# Shaping a minibinder for a DUF2200 protein

The target is a DUF2200 domain-containing protein from Prevotellaceae. Its site is a mostly helical surface, rich in methionine and bordered by charged side chains.

Target sequence: MNVFEMKFAKVFPMLIAKAERKGRTREEVYELTEWLTGYSSDELDHLLNSDTTYGEFFDRAPRMNPARMNVKGRICGVRIEEIEDPKMRDMRVLDKLVDELAKGKPVEKILNL

Starting binder, 88 residues: GFSKKKKKKELFELSFEDQDLFSKLVDKLEEFENGENDEEVIKEIKELVKELVEQNDDPFFILMKLATQYGISEEEFDLIVEIIEKLQ

Predicted structure:
């Protein structure tokens, strides 16, 4: 199965763990995720206690932020701006935001792309 | 087409130092998927994941590269997550 068929409740904690391993917080990961997707923190907590897939998480986002199209660069061996599939690109944007957080950037600098 | 095949090859080759370990991990996951999931196969998967984590310091990268470039079963995903959690 591909990554979008996996449960959000299994994938998203891995992103949180990546940030926490570098001294950042769950709350900072939520802030990035809320900026990207329009979900609230309560909605993210609900998704973490559900069988929602990672693909459904992106499909059901209340409002994907148009500013996300300014996120560029390499993550996981690929250039975000070269990704053709919109859902794959949105997933890689989230990966990139959390990666920059883990590397020490303040949230406000990450989101002022 | 040729463009799709070329892009996959280039992405694979961009992971220089990890390319050998990653190829070995994929081979062992195929053994695992084919029902060759005895204790020795699982042990080798654990050692390969551990070494990849040590070289990259990013366990999430390993998981996402596998899930997006090769596709993995739910059982393989759970195994790799369990290995990563025990390394914490």
């Amino acid at each position: 199965m591909n990554v979008f068929e996996m449960k959000f409740a299994k994938v998203f904690p891995m992103l949180i763990a990546k940030a926490e391993r570098k001294g950042r917080t769950r709350e900072e990961v939520y802030e990035l995720t809320e900026w990207l997707t329009g979900y609230s923190s309560d909605e993210l907590d609900h998704l973490l206690n559900s069988d929602t897939t990672y693909g459904e998480f992106f499909d059901r986002a209340p409002r994907m932020n148009p500013a996300r199209m300014n996120v560029k660069g390499r993550i996981c061996g690929v250039r975000i701006e070269e990704i053709e599939d919109p859902k794959m690109r949105d997933m890689r944007v989230l990966d990139k935001l959390v990666d920059e957080l883990a590397k020490g950037k303040p949230v406000e600098k990450i989101l002022n792309l | 087409g040729f463009s799709k095949k070329k892009k996959k090859k280039e992405l694979f080759e961009l992971s220089f130092e990890d390319q050998d370990l990653f190829s070995k991990l994929v081979d062992k996951l195929e053994e695992f998927e084919n029902g060759e999931n005895d204790e020795e196969v699982i042990k080798e998967i654990k050692e390969l994941v551990k070494e990849l984590v040590e070289q990259n310091d990013d366990p999430f990268f390993i998981l996402m590269k596998l899930a997006t470039q090769y596709g993995i079963s739910e059982e393989e995903f759970d195994l790799i997550v369990e290995i990563i959690e025990k390394l914490q």

Initially, binder helices 4 and 5 cover target V3, M6, M14 and M91, while binder carboxylates pair with target K10, K18 and K22. All structures and binding effects here come from a prediction model, not from laboratory measurement.

Each candidate mutates the incumbent, the best design so far, and is compared with it. Residues belong to the binder unless marked as the target's.

## Candidate 1

What do L14I, M64V and Q88I do together?

They give a poorer predicted binder, with no reliable pose. In the incumbent, M64 on helix 4 rests against target V3 and M91, and terminal Q88 hydrogen-bonds to target R21. Valine has less reach and isoleucine cannot form that side-chain bond, so either may contribute.

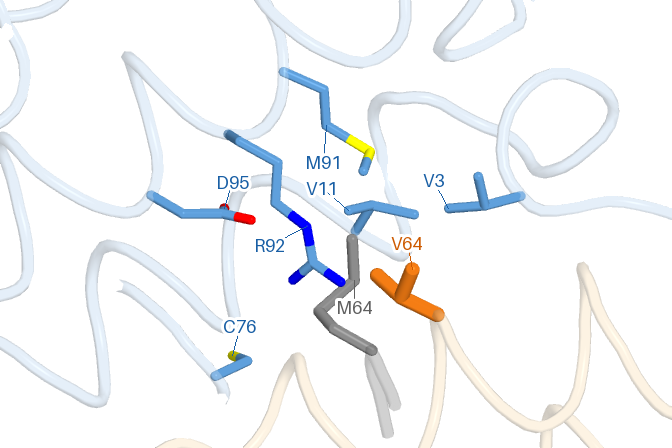
M64V near target V3 and M91, with the old side chain gray, the new one orange and target residues blue. These views use one predicted model apiece and draw its polar contacts as dashes; the text follows the consensus of the predictions, so the two can differ.

## Candidate 2

How do K7V, D57E, D58E and M64K fare?

The candidate ranks far lower and cannot be placed with confidence. Both glutamates keep the charge that paired with target K22 and K18, whereas K64 brings a charge to a hydrophobic contact, making it the likelier cause.

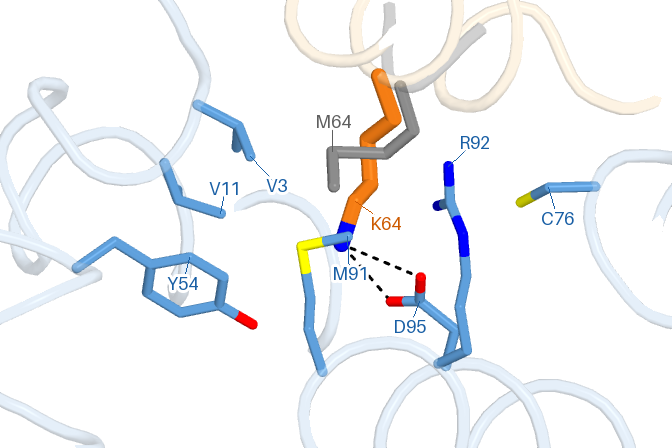
M64K with target V3, M91 and R92.

## Candidate 3

What follows from K7E, F61K and D78E?

The set is predicted to be neutral, so the incumbent stays. Position 61 on helix 4 loses its packing against target C76, while E78 on helix 5 preserves the salt bridge to target K10. The F61 ring therefore seems dispensable.

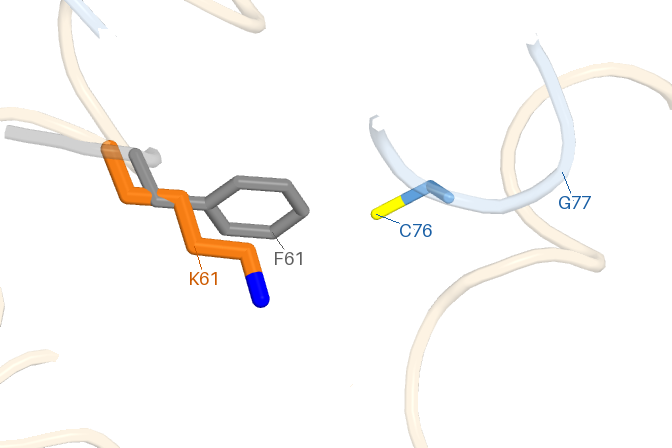
F61K beside target C76 and G77.

## Candidate 4

Where do L63H, D78E and Q88L leave the binder?

They are predicted to weaken binding greatly, and the pose is uncertain. Since D78E is tolerated in candidate 3, suspicion falls on polar histidine replacing a leucine that meets target M14, and on losing the Q88 hydrogen bond to target R21.

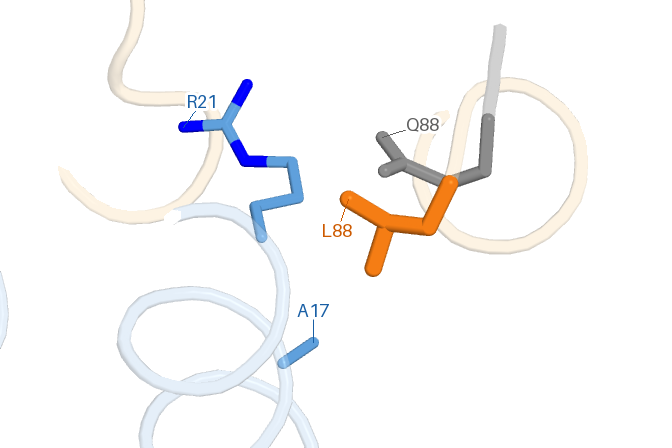
Q88L near target A17 and R21.

## Candidate 5

What happens with E10Y, F60I, M64Y and A67V?

This is a far better predicted binder and becomes the incumbent. Y64 keeps methionine's contact with target M91, trades target V3 for M6, R92 and D95, and hydrogen-bonds to that aspartate. A ring tipped with a hydroxyl plausibly suits this boundary between oily and charged surface.

I60 retains target M14 and L15, V67 covers the target's first residues, and Y10 on helix 1 reaches target M88. No single mutation can claim the gain.

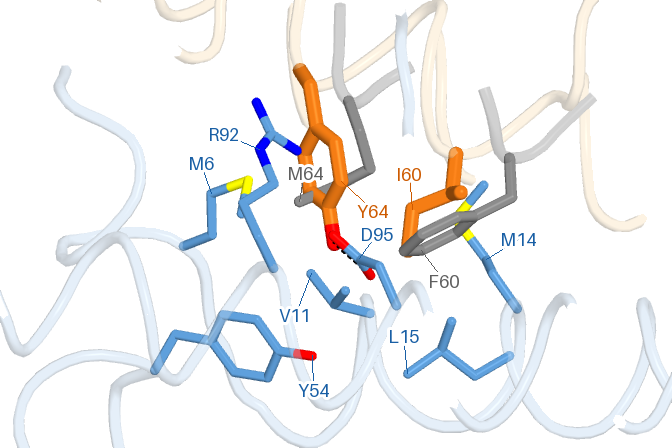
M64Y and F60I among target M6, M14, L15, R92 and D95.

## Candidate 6

How does the binder respond to K9F, L11V, S73M and F77E?

It ranks far lower, without a dependable pose. K9, L11 and S73 only graze the target, but F77 on helix 5 lies against target M1, M6 and K10. Glutamate probably cannot replace that broad nonpolar contact.

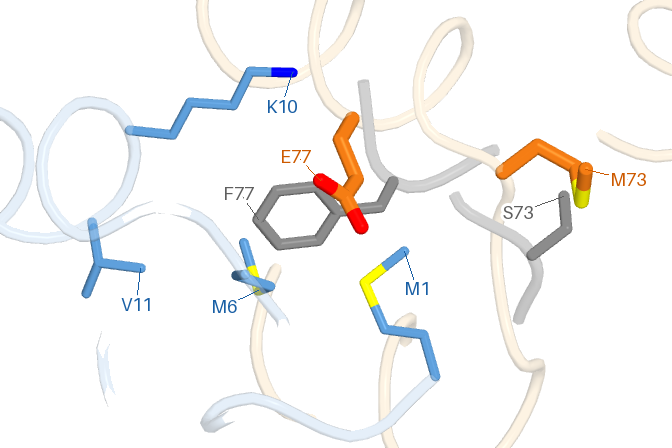
F77E and S73M with target M1, M6 and K10.

## Candidate 7

What is the effect of K8E, I45V and E85M?

They are predicted to strengthen binding and are carried forward. E85 on helix 5 has no lasting partner, whereas methionine settles against target P13 and M14, likely extending the hydrophobic interface. Positions 8 and 45 remain out of contact, and I60 loses touch with target V11.

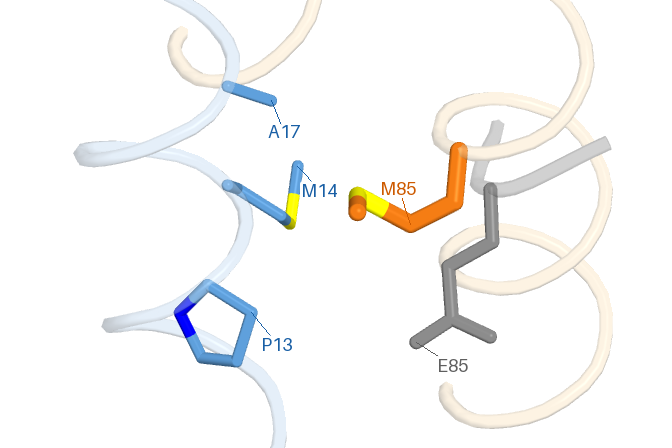
E85M beside target P13, M14 and A17.

## Candidate 8

What comes of K6E, F61E and I84L?

The candidate ranks higher and takes over as incumbent. E61 gives up phenylalanine's contact with target I75, keeps target C76 and forms a salt bridge with target R92, which may outweigh repulsion from nearby target D95. L84 meets target M14 as isoleucine does, and E6 has no steady partner.

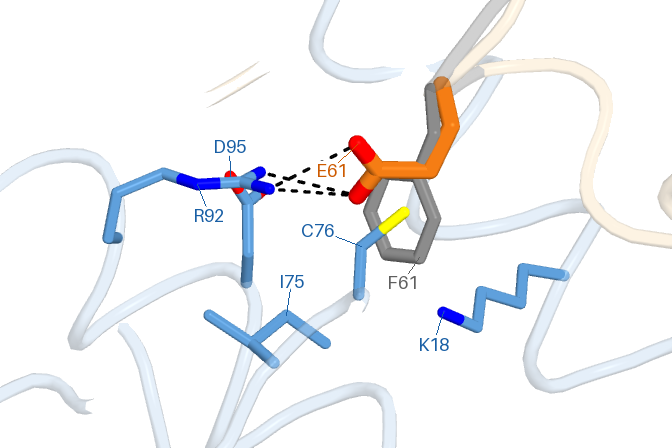
F61E with target I75, C76, R92 and D95.

## Candidate 9

How do D58L, L63V, I72A and F77N compare?

They are predicted to be strongly deleterious, and no trustworthy pose emerges. Loop residue 58 can no longer form a salt bridge with target K18, and positions 63 and 77 offer less hydrophobic surface to target M6. The I72 bond to target M1 uses backbone atoms, which alanine retains.

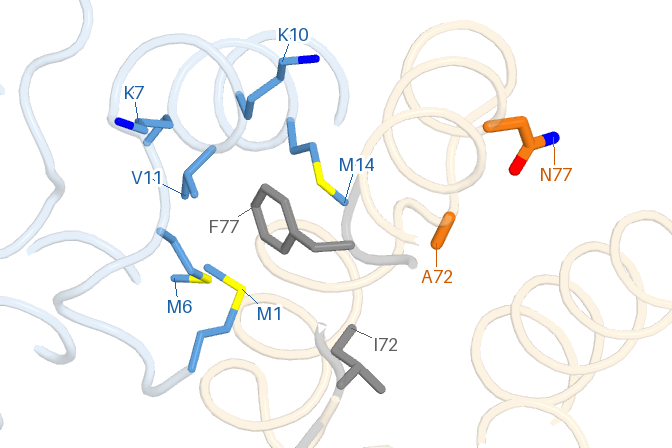
F77N and I72A, overlaid on the incumbent's pose, near target M1, M6 and K10.

## Candidate 10

What do I60L, E61Q and M85Y bring?

The result is a much poorer predicted binder. Q61 exchanges the salt bridge to target R92 for a hydrogen bond, a possible cost. Yet L60 adds target V11 and Y85 bonds to the backbone of target K10, so the contacts do not explain so large a drop.

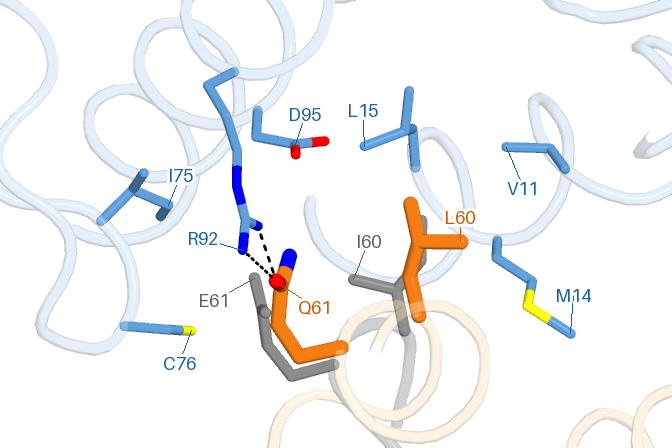
I60L and E61Q among target V11, M14, C76 and R92.

## Candidate 11

Where do E61M, Y64L and M85W rank?

They rank far lower, and the binder shifts position. M61 cannot pair with the charge of target R92, and L64 only brushes the surface tyrosine covers, without bonding to target D95. W85 keeps methionine's partners, which points toward the helix 4 mutations.

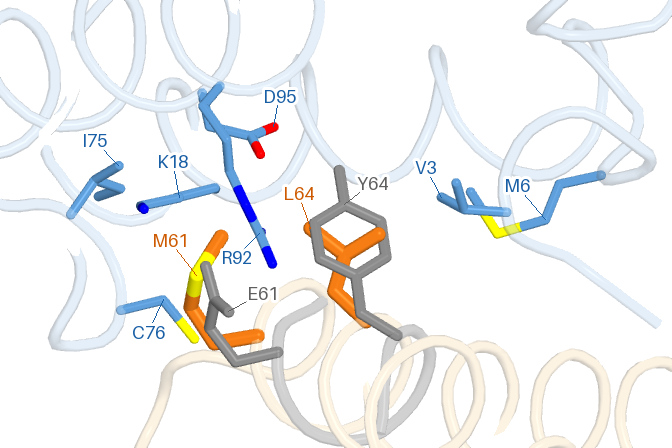
Y64L and E61M with target M6, C76, R92 and D95.

## Candidate 12

What changes with E61D, V67T, E74K and F77L?

The set is predicted to diminish binding sharply. D61 still pairs with target R92 and K74 leans on target M1, but T67 loses target M1, V3 and M6, and L77 loses target K10. The pose moves, perhaps because packing around the target's N-terminus thins.

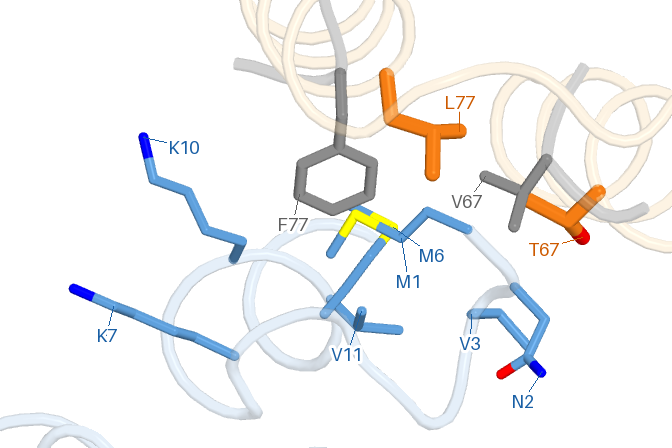
F77L and V67T near target M1, N2, V3, M6 and K10.

## Candidate 13

How do Y10F, L63F and Y64M turn out?

They make a far poorer predicted binder whose placement is unresolved. Restoring M64 removes the hydroxyl that bonds to target D95, and F63 may crowd target M6 and M14. Y10 also loses its hydroxyl, so the causes remain entangled.

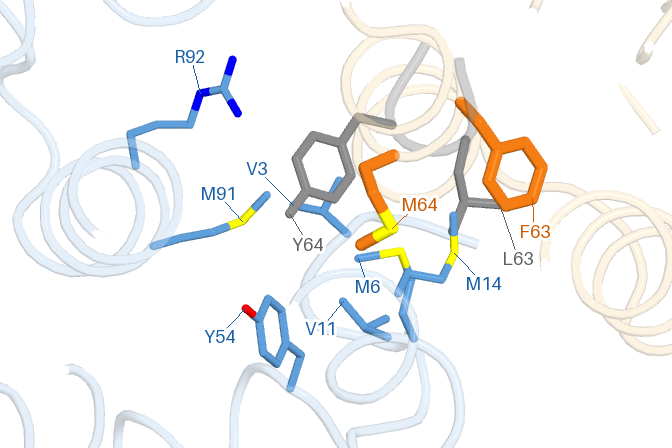
Y64M and L63F, superimposed on the incumbent's pose, with target M6, M14 and M91.

## Candidate 14

What results from L11M, D78Q and M85G?

They are predicted to weaken binding substantially. Position 11 on helix 1 lets go of target I83 and M88, uncharged Q78 forfeits the salt bridge to target K10, and G85 has no side chain for target P13, M14 and A17. These losses probably add up.

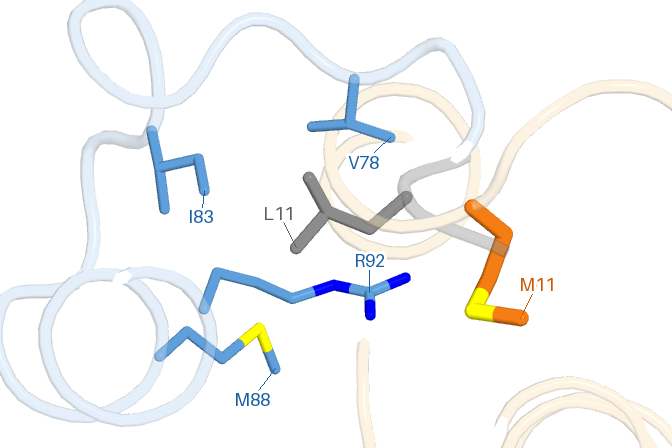
L11M near target V78, I83 and M88.

## Candidate 15

What about Y10D, T68N, E74R and V81M?

This candidate ranks far below the incumbent. M81 keeps valine's partners, target K10 and M14, and the other mutated positions have only light contacts to lose. Elsewhere, L11, V67 and M85 each shed some packing, suggesting an indirect cost with no clear source.

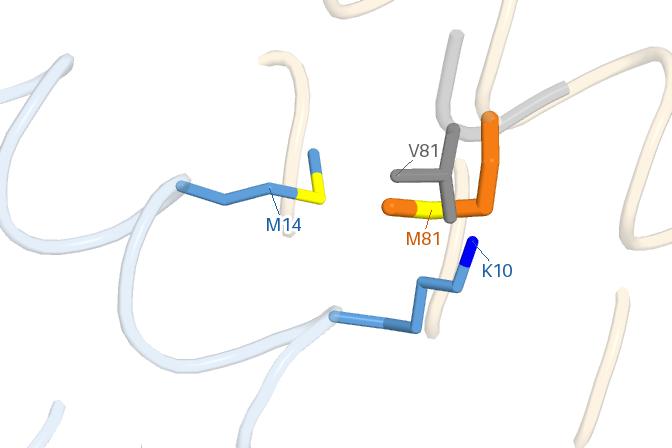
V81M beside target K10 and M14.

## Candidate 16

How do F12P, I60N, Y64E and I80V affect the design?

They are predicted to be highly deleterious, leaving no credible pose. N60 offers a polar amide where isoleucine meets target M14 and L15, and E64 could repel target D95. Proline may also constrain the loop after helix 1.

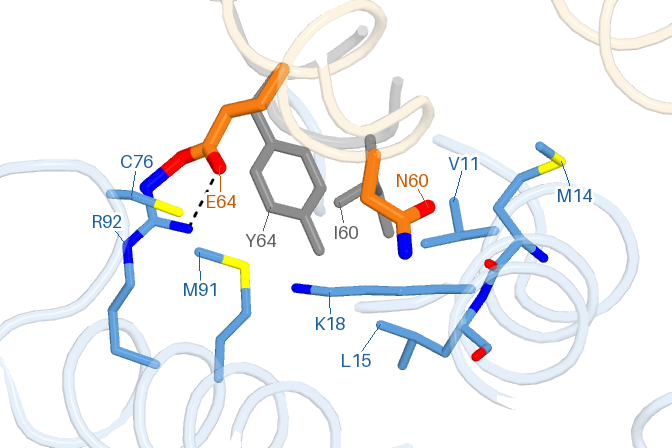
Y64E and I60N among target M14, L15, M91 and R92.

## Candidate 17

What do D27E, E61S and K86E yield?

They yield a poorer predicted binder. Positions 27 and 86 make no steady contact before or after. Short, neutral S61 loses the salt bridge to target R92 and scarcely reaches target C76, making it the likeliest cause.

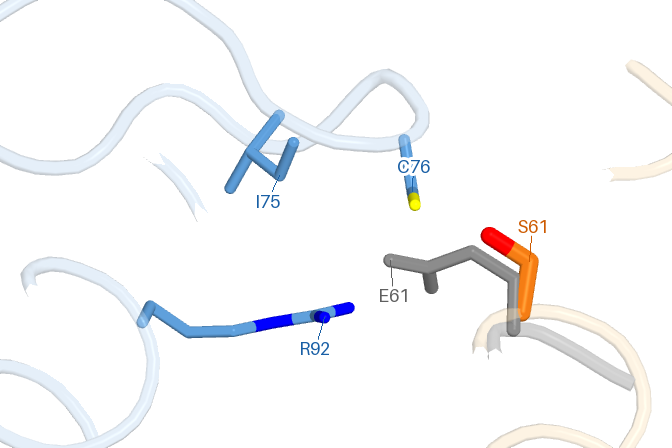
E61S with target I75, C76 and R92.

## Candidate 18

Where do F12G, D27E and T68G lead?

They are predicted to boost binding and are kept. Positions 12 and 68 only skim the target before and after, and E27 stays clear. However, F2 now nestles against target F4, D85 and M88, while V81 loses target M14. The glycines may let the binder's N-terminal segment settle differently.

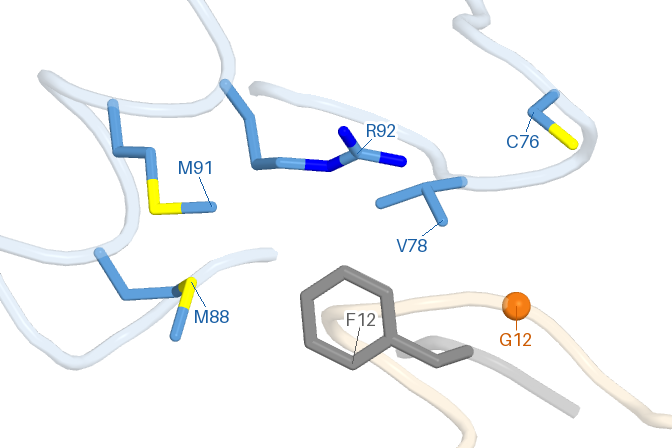
F12G near target C76, V78, M88 and R92.

## What the target wants from a binder

Candidate 18 is the best overall, a far better predicted binder than the start, with a confidently modelled interface. It combines the mutations of candidates 5, 7, 8 and 18.

Final sequence: GFSKKEKEKYLGELSFEDQDLFSKLVEKLEEFENGENDEEVIKEVKELVKELVEQNDDPIEILYKLVGQYGISEEEFDLIVEILMKLQ

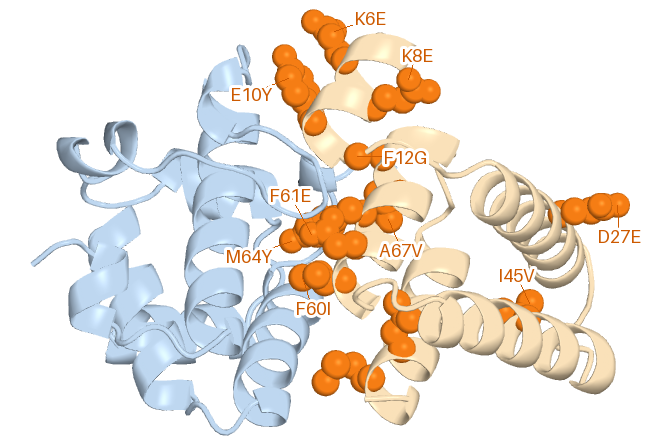
The final complex, with the target pale blue, the binder pale orange and side chains that differ from the start as orange spheres.

On helix 4, the predictions favor aliphatic I60, L63 and V67 over the patch formed by target V3, M6, M14 and L15. Beside it, they favor tyrosine at 64, bonding to target D95, and glutamate at 61, pairing with target R92.

On helix 5, they favor aromatic F77 against target M1, M6 and K10, with hydrophobic L84 and M85 around target M14. At the rim, acidic D58 and D78 meet target K18 and K10, and polar Q88 bonds to target R21. F2, Y10 and L11 add nonpolar cover around target M88.

The predictions argue against polar replacements at 60, 63, 67 and 77, giving up Y64, and removing the acid at 61 or the rim's polar contacts. Because every candidate combines mutations, each of these preferences remains an inference.